# An antibody Fv against a putative pre-16S rRNA nuclease

Target, a putative pre-16S rRNA nuclease from Bacillota: MRIMGLDVGSKTVGIAISDELGWTAQGLKTLKIDEEKNKFGFEEIGQIIKEYGISKVVIGLPKNMNGTIGPRGEASKQFAEEIESQFAVPTVLWDERLTTMAAERVLLEADVSRKKRKKVIDKMAAMMILQGYLDSKN

Starting Fv: VH: QVQLVQSGAEVKKPGASVKVSCKGSGYKFTNHFMHWVRQAPGQRLEWIGEIFPLVSVTKYNQKFKGRVTLTVDISASTAYMELSSLRSEDTAVYYCARESKTGGLDIWGQGTLVTVSS VL: DVVMTQSPLSLPVTPGEPASISCRSSQSLDDPEIYSVLNWYLQKPGQSPQLLIYGISNRASGVPDRFSGSGSGTDFTLKISRVEAEDVGVYYCMQLNIYGLTFGQGTKVEIK

Structure prediction before any mutation:
Amino acid sequence: MRIMGLDVGSKTVGIAISDELGWTAQGLKTLKIDEEKNKFGFEEIGQIIKEYGISKVVIGLPKNMNGTIGPRGEASKQFAEEIESQFAVPTVLWDERLTTMAAERVLLEADVSRKKRKKVIDKMAAMMILQGYLDSKN
Amino acid sequence: QVQLVQSGAEVKKPGASVKVSCKGSGYKFTNHFMHWVRQAPGQRLEWIGEIFPLVSVTKYNQKFKGRVTLTVDISASTAYMELSSLRSEDTAVYYCARESKTGGLDIWGQGTLVTVSS
Amino acid sequence: DVVMTQSPLSLPVTPGEPASISCRSSQSLDDPEIYSVLNWYLQKPGQSPQLLIYGISNRASGVPDRFSGSGSGTDFTLKISRVEAEDVGVYYCMQLNIYGLTFGQGTKVEIK
Repeated sequence: MRIMGLDVGSKTVGIAISDELGWTAQGLKTLKIDEEKNKFGFEEIGQIIKEYGISKVVIGLPKNMNGTIGPRGEASKQFAEEIESQFAVPTVLWDERLTTMAAERVLLEADVSRKKRKKVIDKMAAMMILQGYLDSKN
Repeated sequence: QVQLVQSGAEVKKPGASVKVSCKGSGYKFTNHFMHWVRQAPGQRLEWIGEIFPLVSVTKYNQKFKGRVTLTVDISASTAYMELSSLRSEDTAVYYCARESKTGGLDIWGQGTLVTVSS
Repeated sequence: DVVMTQSPLSLPVTPGEPASISCRSSQSLDDPEIYSVLNWYLQKPGQSPQLLIYGISNRASGVPDRFSGSGSGTDFTLKISRVEAEDVGVYYCMQLNIYGLTFGQGTKVEIK
């Protein structure tokens, strides 16, 4: 059974999936979305859930450094609730305070445009979120 | 158990190089930054640098840039630190340390004493 | 480069009494564009360092609740509510950001 990882932003969703044994994460793609127009990418996420036989979805939970939940964290909670409602798949919220910094540290040496780097960072962040969850269970 | 096991003590002459190994076990080696930290006798901890094993991306403390090289062998789950042009001031215990997903260095190797003497 | 400055550098303590260690950074760690992590380590005599507190105030696994961390901006504090004999050693604060990490000088805690 495979596990999906999501890094949810207002304009993009980074997607990662695990192997069938749930040991390693791999970045899959980045979806463009528009939160203000209620375009969240659920249709494509649902297709991936069905195609890969996803049994659980791990969603990054951005927190302030003091551990409190801000607007982005509330948005991620709402995203998780919608995934559970639409696809009947359990979700887990995963603290991502350091995952984005870790991805940036890896990509700082990359000589790529800011726009292209952002796209790579989103996909890598989802992979790191999912891998952090998988490591916690193994 | 999550462990980091380092190679044994070394005695070197000034101008030589040393390569210290750090074998990780019990966790996904490729998915955590590995740090190298040294401690000269009676002195504070001093960061040498970091490597992300999956893609071998490194960053070094500027003090050591040009003399230190961090590498990994993923198939052996082993990190290496090579320090060249050794001086007596490089006499220290050298540690490897894993960065947890919470940003702390949560697992440390036992340390490797490197003694540089004429 | 972020410089971490600890005080005191030496702290003789009586078991059962509180202890407090200060750590000051040369730059604010609350920068919204540069994420920084503030951690504390204990190095007991003859041992490798061990993680004590991560993210300013979170105890690492197995760390007793007599240890607490607090602070913001440039000023951070580690407190031991009631010192025990096993708490002797050198305490280090550390910051980590996208440019690397730096340790404080260390605070040697010993029984007087």

The site is mostly helical. One stretch of the target, from Arg97 to Glu109, mixes nonpolar residues (Leu98, Met101, Ala102, Val106, Leu108) with charged ones such as Arg105. Another presents Met124, Met127, Met128, Gln131, Gly132 and Asp135. Trp23, Thr24, Met65 and Ala110 lie in loops, and Ala25 in a strand.

HC and LC mark the binder's heavy and light chains, each numbered sequentially. All structures and outcomes here express how a predictive model sees the interface; none comes from an experiment.

## The heavy- and light-chain loops

What does HC V57L do? It lengthens a nonpolar side chain in CDR-H2. The starting design has no reliable placement on the target, so HC Val57 has no assignable contacts.

Result: The mutant is disfavored by the calculation, and the start remains the running best. The mutant cannot be placed reliably either, so contacts offer no explanation.

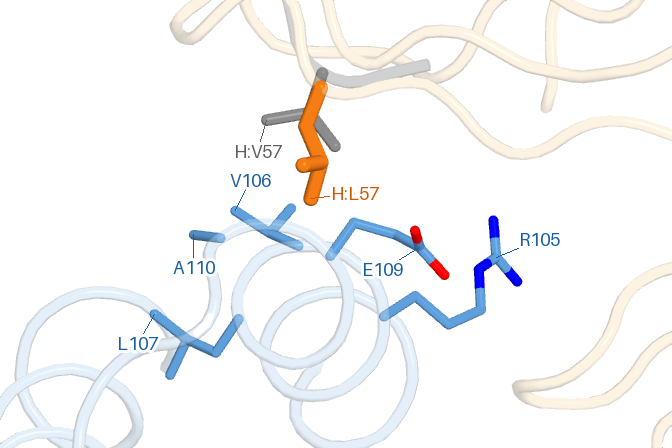
HC V57L near target Val106 and Glu109, with the old side chain in gray, the new one in orange and target residues in blue. In every panel, a dashed line is a polar contact in that particular model; the discussion ignores those that don't recur across predictions.

How does HC K28V + HC L54I + LC I98W fare? It removes a charge in CDR-H1, shifts a side-chain branch in CDR-H2 and adds a large aromatic to CDR-L3. The old residues' contacts are unknown.

Result: This mutant is predicted to bind more weakly than the start. Its position stays uncertain, and the loss cannot be traced to any one substitution.

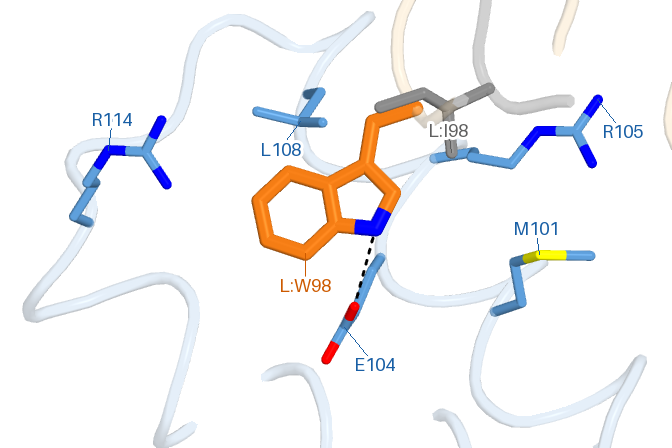
LC I98W with target Met101, Glu104, Arg105 and Leu108.

What follows from HC K28A + HC L105F + LC V37I? It trims a CDR-H1 lysine and enlarges nonpolar residues in CDR-H3 and CDR-L1, again with no known contacts to go on.

Result: The modelled interface improves, and the mutant becomes the running best. The Fv now has a defined position, with HC Ala28 against target Thr24 and LC Ile37 against target Met101. HC Phe105 makes no consistent contact with the target. Better nonpolar fit may contribute, but the three effects cannot be separated.

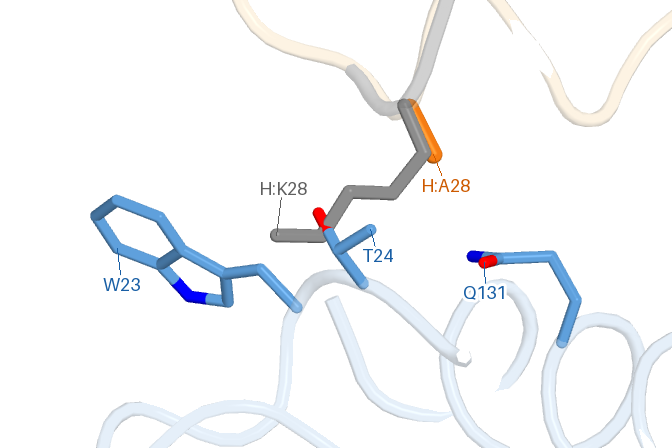
HC K28A near target Trp23, Thr24 and Gln131, with the old binder overlaid on the new pose.

## The heavy chain around target Arg105 and Val106

What happens with HC E50R? It reverses the charge of HC Glu50 in CDR-H2, which forms a salt bridge with target Arg105.

Result: Predicted binding is far weaker, and the Fv loses its defined position. The likely cause is that an attractive charge pair gives way to two arginines that repel each other.

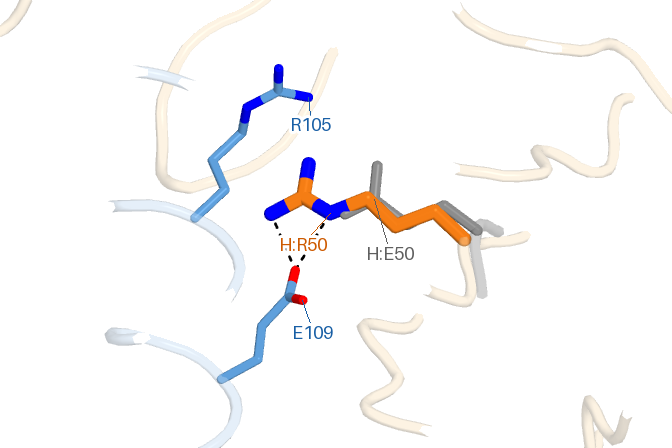
HC E50R with target Arg105 and Glu109.

How does the interface respond to HC F33D? Aspartate replaces a CDR-H1 ring that lies against target Ala102, Arg105 and Val106.

Result: The modelled interface deteriorates sharply, leaving no dependable pose. Although an acid might seem to suit Arg105, aspartate probably cannot cover the nonpolar surface as the ring does, and burying its charge is costly.

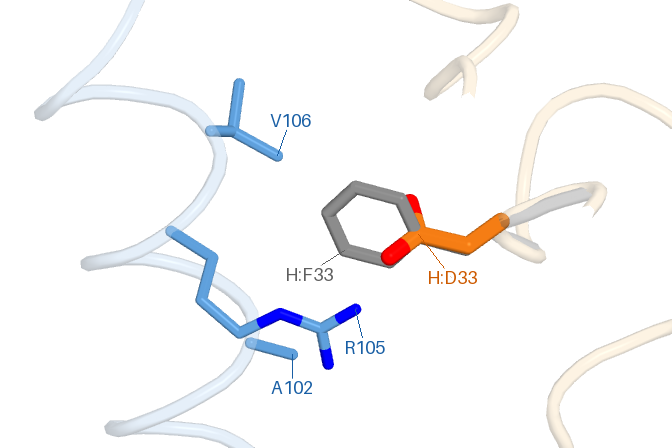
HC F33D overlaid on the earlier pose, with target Ala102, Arg105 and Val106.

What about HC H32S + HC F33Q + HC L54E? In CDR-H1, His32 hydrogen-bonds to target Asp135 and Phe33 covers the patch just described. HC Leu54 in CDR-H2 only grazes target Met127.

Result: The calculation strongly disfavors the combination and cannot place it with confidence. Losing the ring and the histidine's hydrogen bond could each matter, but their shares are unknown.

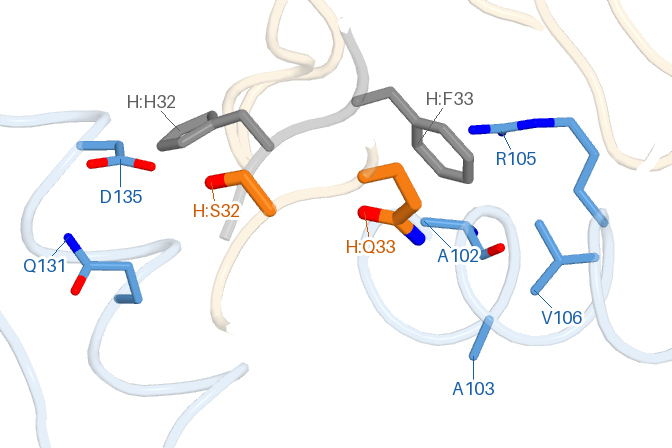
HC H32S + HC F33Q with target Ala102, Arg105, Val106, Gln131 and Asp135.

What is the effect of HC E50V? Here the glutamate paired with target Arg105 becomes small and nonpolar.

Result: The substitution is expected to hurt greatly, and no clear binding mode remains. Valine brings no repelling charge, so the two mutants at this position together suggest that the salt bridge itself matters.

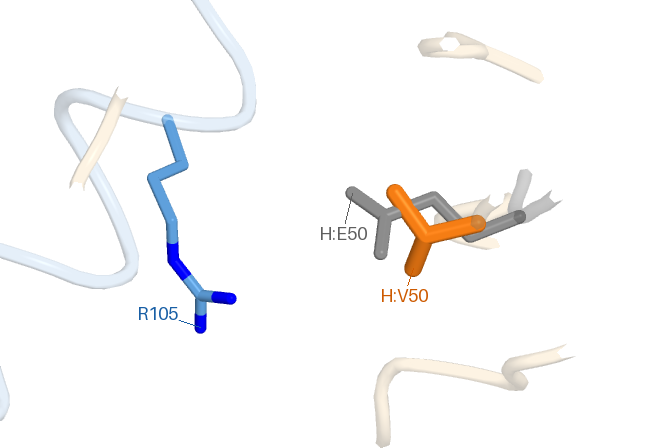
HC E50V beside target Arg105.

How does HC E99Q compare with the running best? HC Glu99 in CDR-H3 also forms a salt bridge with target Arg105. Glutamine has nearly the same shape but is neutral.

Result: The mutant is predicted to bind much more weakly, with no settled position. Since size hardly changes, charge is the likely requirement: Arg105 appears to need both HC glutamates.

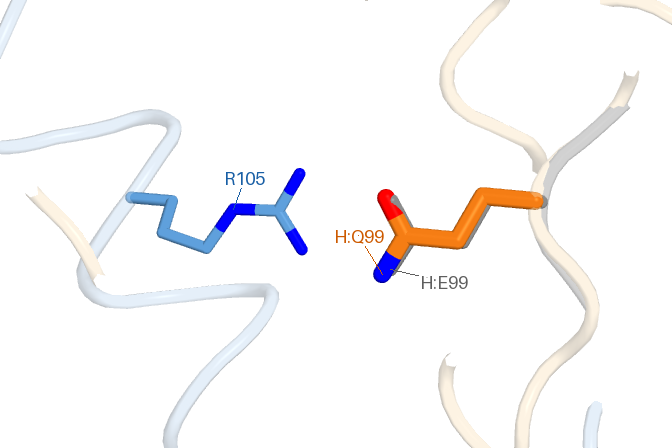
HC E99Q overlaid on the earlier pose, beside target Arg105.

What does HC F33V + HC F52R + LC N97Y do? HC Phe33 meets target Ala102, Arg105 and Val106, while HC Phe52 in CDR-H2 rests on target Val106 and Met128. LC Asn97 in CDR-L3 brushes target Arg105.

Result: The modelled interface deteriorates severely, and new contacts cannot be assigned. Removing both rings around Val106 and putting a charge on nonpolar surface is a plausible cause, though no substitution is isolated.

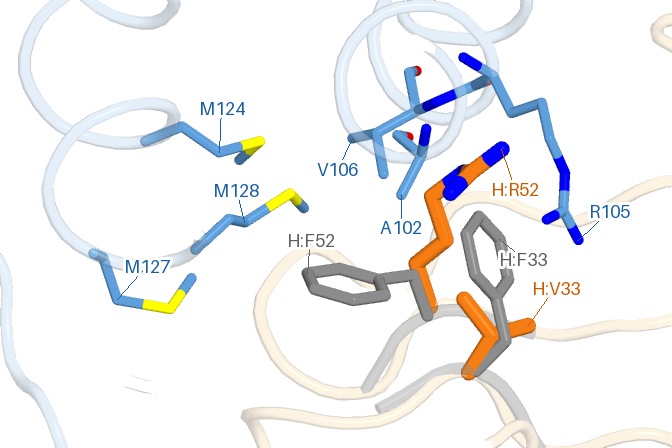
HC F33V + HC F52R overlaid on the earlier pose, with target Ala102, Arg105, Val106 and Met128.

## CDR-H1 and the light-chain contacts

What happens with HC A28L? It enlarges the CDR-H1 alanine that sits against target Thr24.

Result: Leucine is heavily disfavored by the calculation, and the placement becomes unreliable. There may be too little room beside Thr24 for a larger side chain.

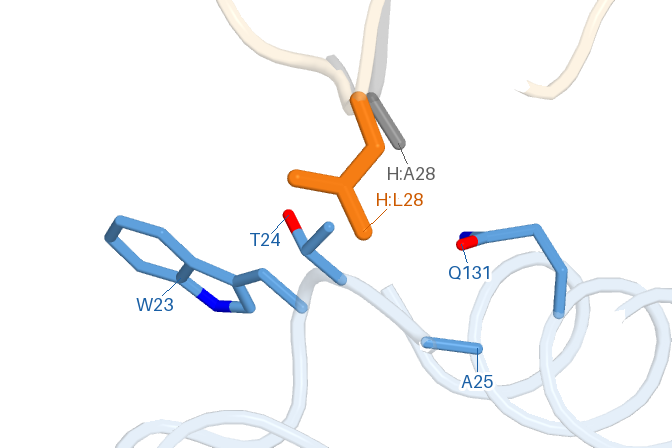
HC A28L overlaid on the earlier pose, with target Trp23, Thr24 and Ala25.

How does LC L96R fare? LC Leu96 in CDR-L3 nestles against target Met101 and Arg105.

Result: Much weaker binding is predicted, without a trustworthy pose. Arginine probably spoils the nonpolar contact while bringing a like charge close to Arg105.

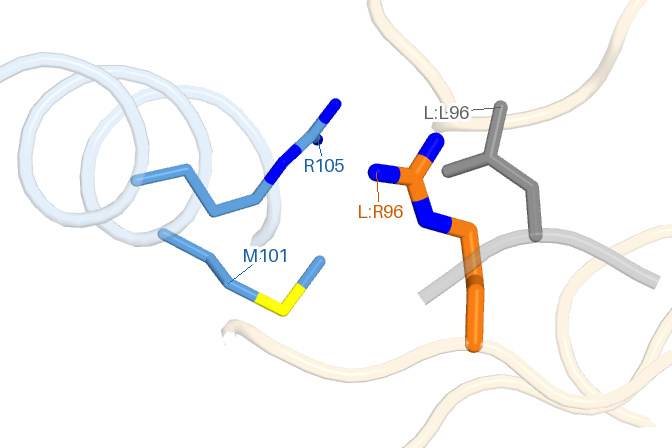
LC L96R with target Met101 and Arg105.

What follows from HC N31R + HC E50R + LC Y35L? HC Asn31 in CDR-H1 hydrogen-bonds to the target's Ala25 backbone and to Gln131, and lies against Met127 and Gln131. HC Glu50 pairs with target Arg105, and LC Tyr35 in CDR-L1 touches target Leu98 and Met101.

Result: The set is expected to hurt, and its position is unresolved. HC E50R, already disfavored alone, could account for that, so little is learned about its partners. The contacts do not explain why the loss is smaller than with HC E50R alone.

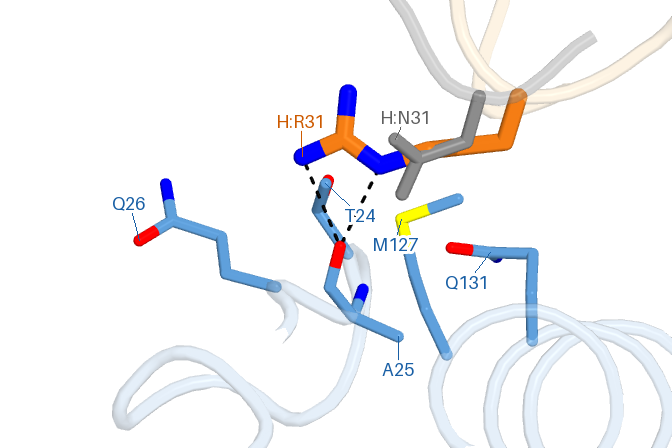
HC N31R with target Ala25, Met127 and Gln131.

What is the effect of HC N31F? A nonpolar ring replaces the amide that hydrogen-bonds to target Ala25 and Gln131.

Result: The modelled interface deteriorates, and the Fv has no firm placement. Phenylalanine's side chain cannot make those hydrogen bonds and may also be too bulky.

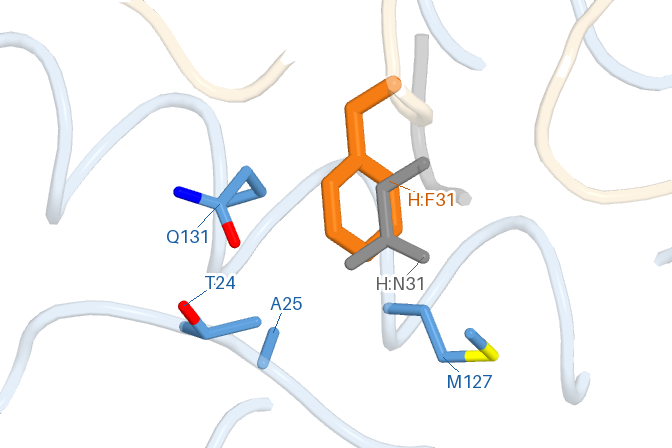
HC N31F with target Thr24, Ala25, Met127 and Gln131.

What about HC F33A? Only a methyl group remains of the side chain covering target Ala102, Arg105 and Val106.

Result: This mutant is predicted to bind more weakly and cannot be positioned reliably. Alanine adds neither charge nor bulk, which points to the ring's own packing as important. The larger loss with aspartate may reflect the added cost of its charge.

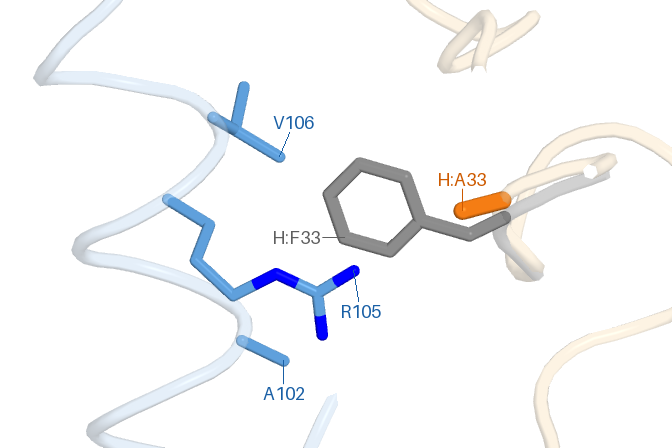
HC F33A overlaid on the earlier pose, with target Ala102, Arg105 and Val106.

What does LC Y35L do alone? A branched aliphatic side chain replaces the tyrosine lying on target Leu98 and Met101.

Result: Tighter binding is predicted, making this the running best. LC Leu35 keeps both contacts and adds target Met65 and Arg97, so leucine probably fits this largely nonpolar patch better. In the earlier triple mutant, the accompanying substitutions apparently mask its benefit.

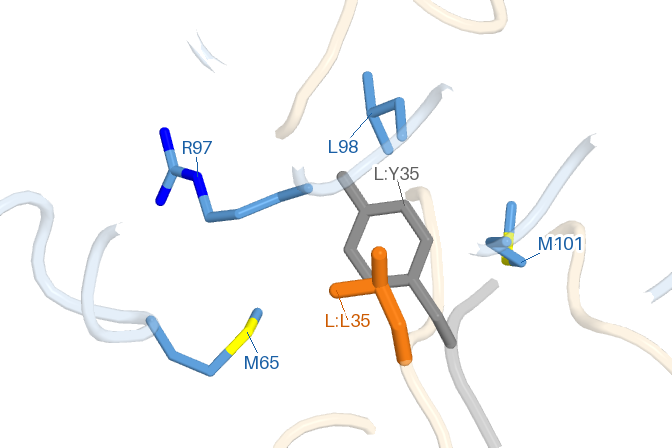
LC Y35L with target Met65, Arg97, Leu98 and Met101.

## CDR-H1 near target Asp135 and Thr24

How does the interface respond to HC H32R? The histidine hydrogen-bonded to target Asp135 becomes a longer, positively charged residue.

Result: The calculation strongly disfavors it and finds no convincing pose. A salt bridge to Asp135 is chemically possible, but arginine may be too long for a spacing that suits histidine.

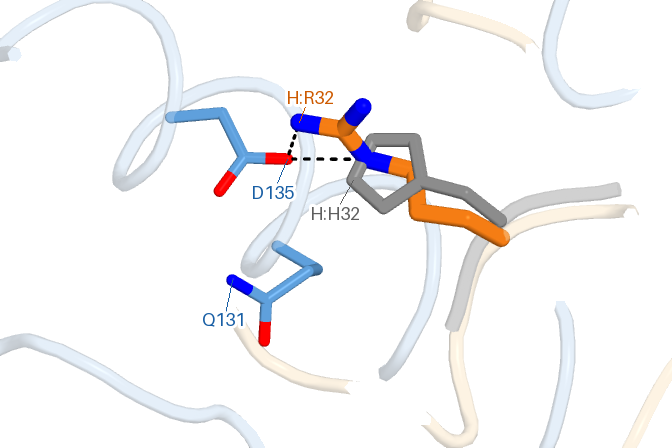
HC H32R with target Gln131 and Asp135.

What happens with HC T30K? A long, positive side chain replaces a CDR-H1 threonine that has no persistent target contact.

Result: The substitution is expected to help and joins the running best. HC Lys30 makes only glancing contact with target Thr24, too little to explain the gain.

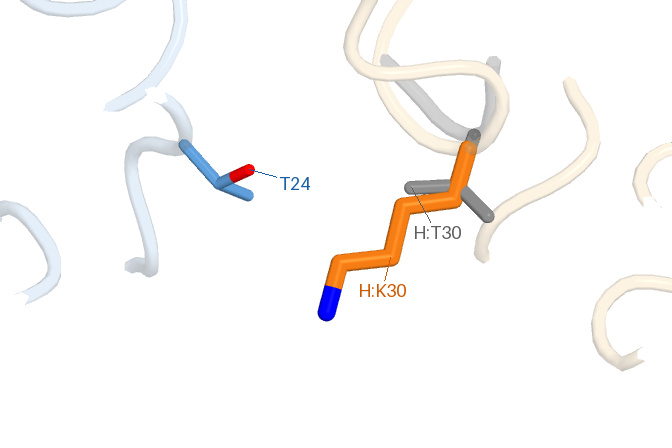
HC T30K beside target Thr24.

## The whole interface

The best design overall: VH: QVQLVQSGAEVKKPGASVKVSCKGSGYAFKNHFMHWVRQAPGQRLEWIGEIFPLVSVTKYNQKFKGRVTLTVDISASTAYMELSSLRSEDTAVYYCARESKTGGFDIWGQGTLVTVSS VL: DVVMTQSPLSLPVTPGEPASISCRSSQSLDDPEILSILNWYLQKPGQSPQLLIYGISNRASGVPDRFSGSGSGTDFTLKISRVEAEDVGVYYCMQLNIYGLTFGQGTKVEIK

It carries HC K28A + HC T30K + HC L105F + LC Y35L + LC V37I. The calculation favors it by a wide margin over the start, although confidence in its modelled interface is only moderate.

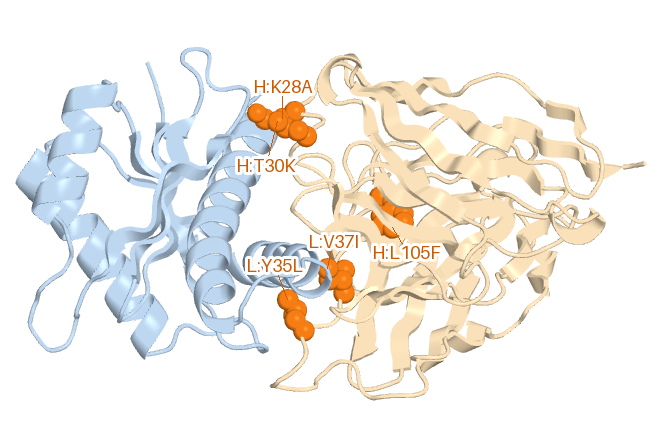
The final complex, with the target in pale blue, the binder in pale orange and side chains that differ from the start as orange spheres.

The predictions favor a binder that meets target Arg105 with two acids, HC Glu50 and HC Glu99, and surrounds it with nonpolar packing. An aromatic HC Phe33 covers target Ala102, Arg105 and Val106, with aliphatic LC Leu96 also against the arginine. HC Phe52 extends the packing to target Met127 and Met128, though it is changed only in combination. Around target Leu98 and Met101, the favored side chains are aliphatic: LC Leu35 and, less certainly, LC Ile37.

In CDR-H1, the predictions favor a small residue at HC 28 and compact hydrogen-bonding ones nearby: HC Asn31 for target Ala25 and Gln131, and HC His32 for target Asp135.

The final model also shows HC Val57 against target Val106 and Glu109, HC Lys59 in a salt bridge with target Glu109, HC Lys101 along target Met128, Gln131 and Gly132, and LC Ile98 against target Arg105 and Leu108. Their individual worth in this pose is untested.

The changes to avoid, on these predictions, are neutralizing either acid, bringing positive charge near target Arg105, removing the ring at HC 33, and putting bulkier or longer side chains at HC 28, 31 or 32.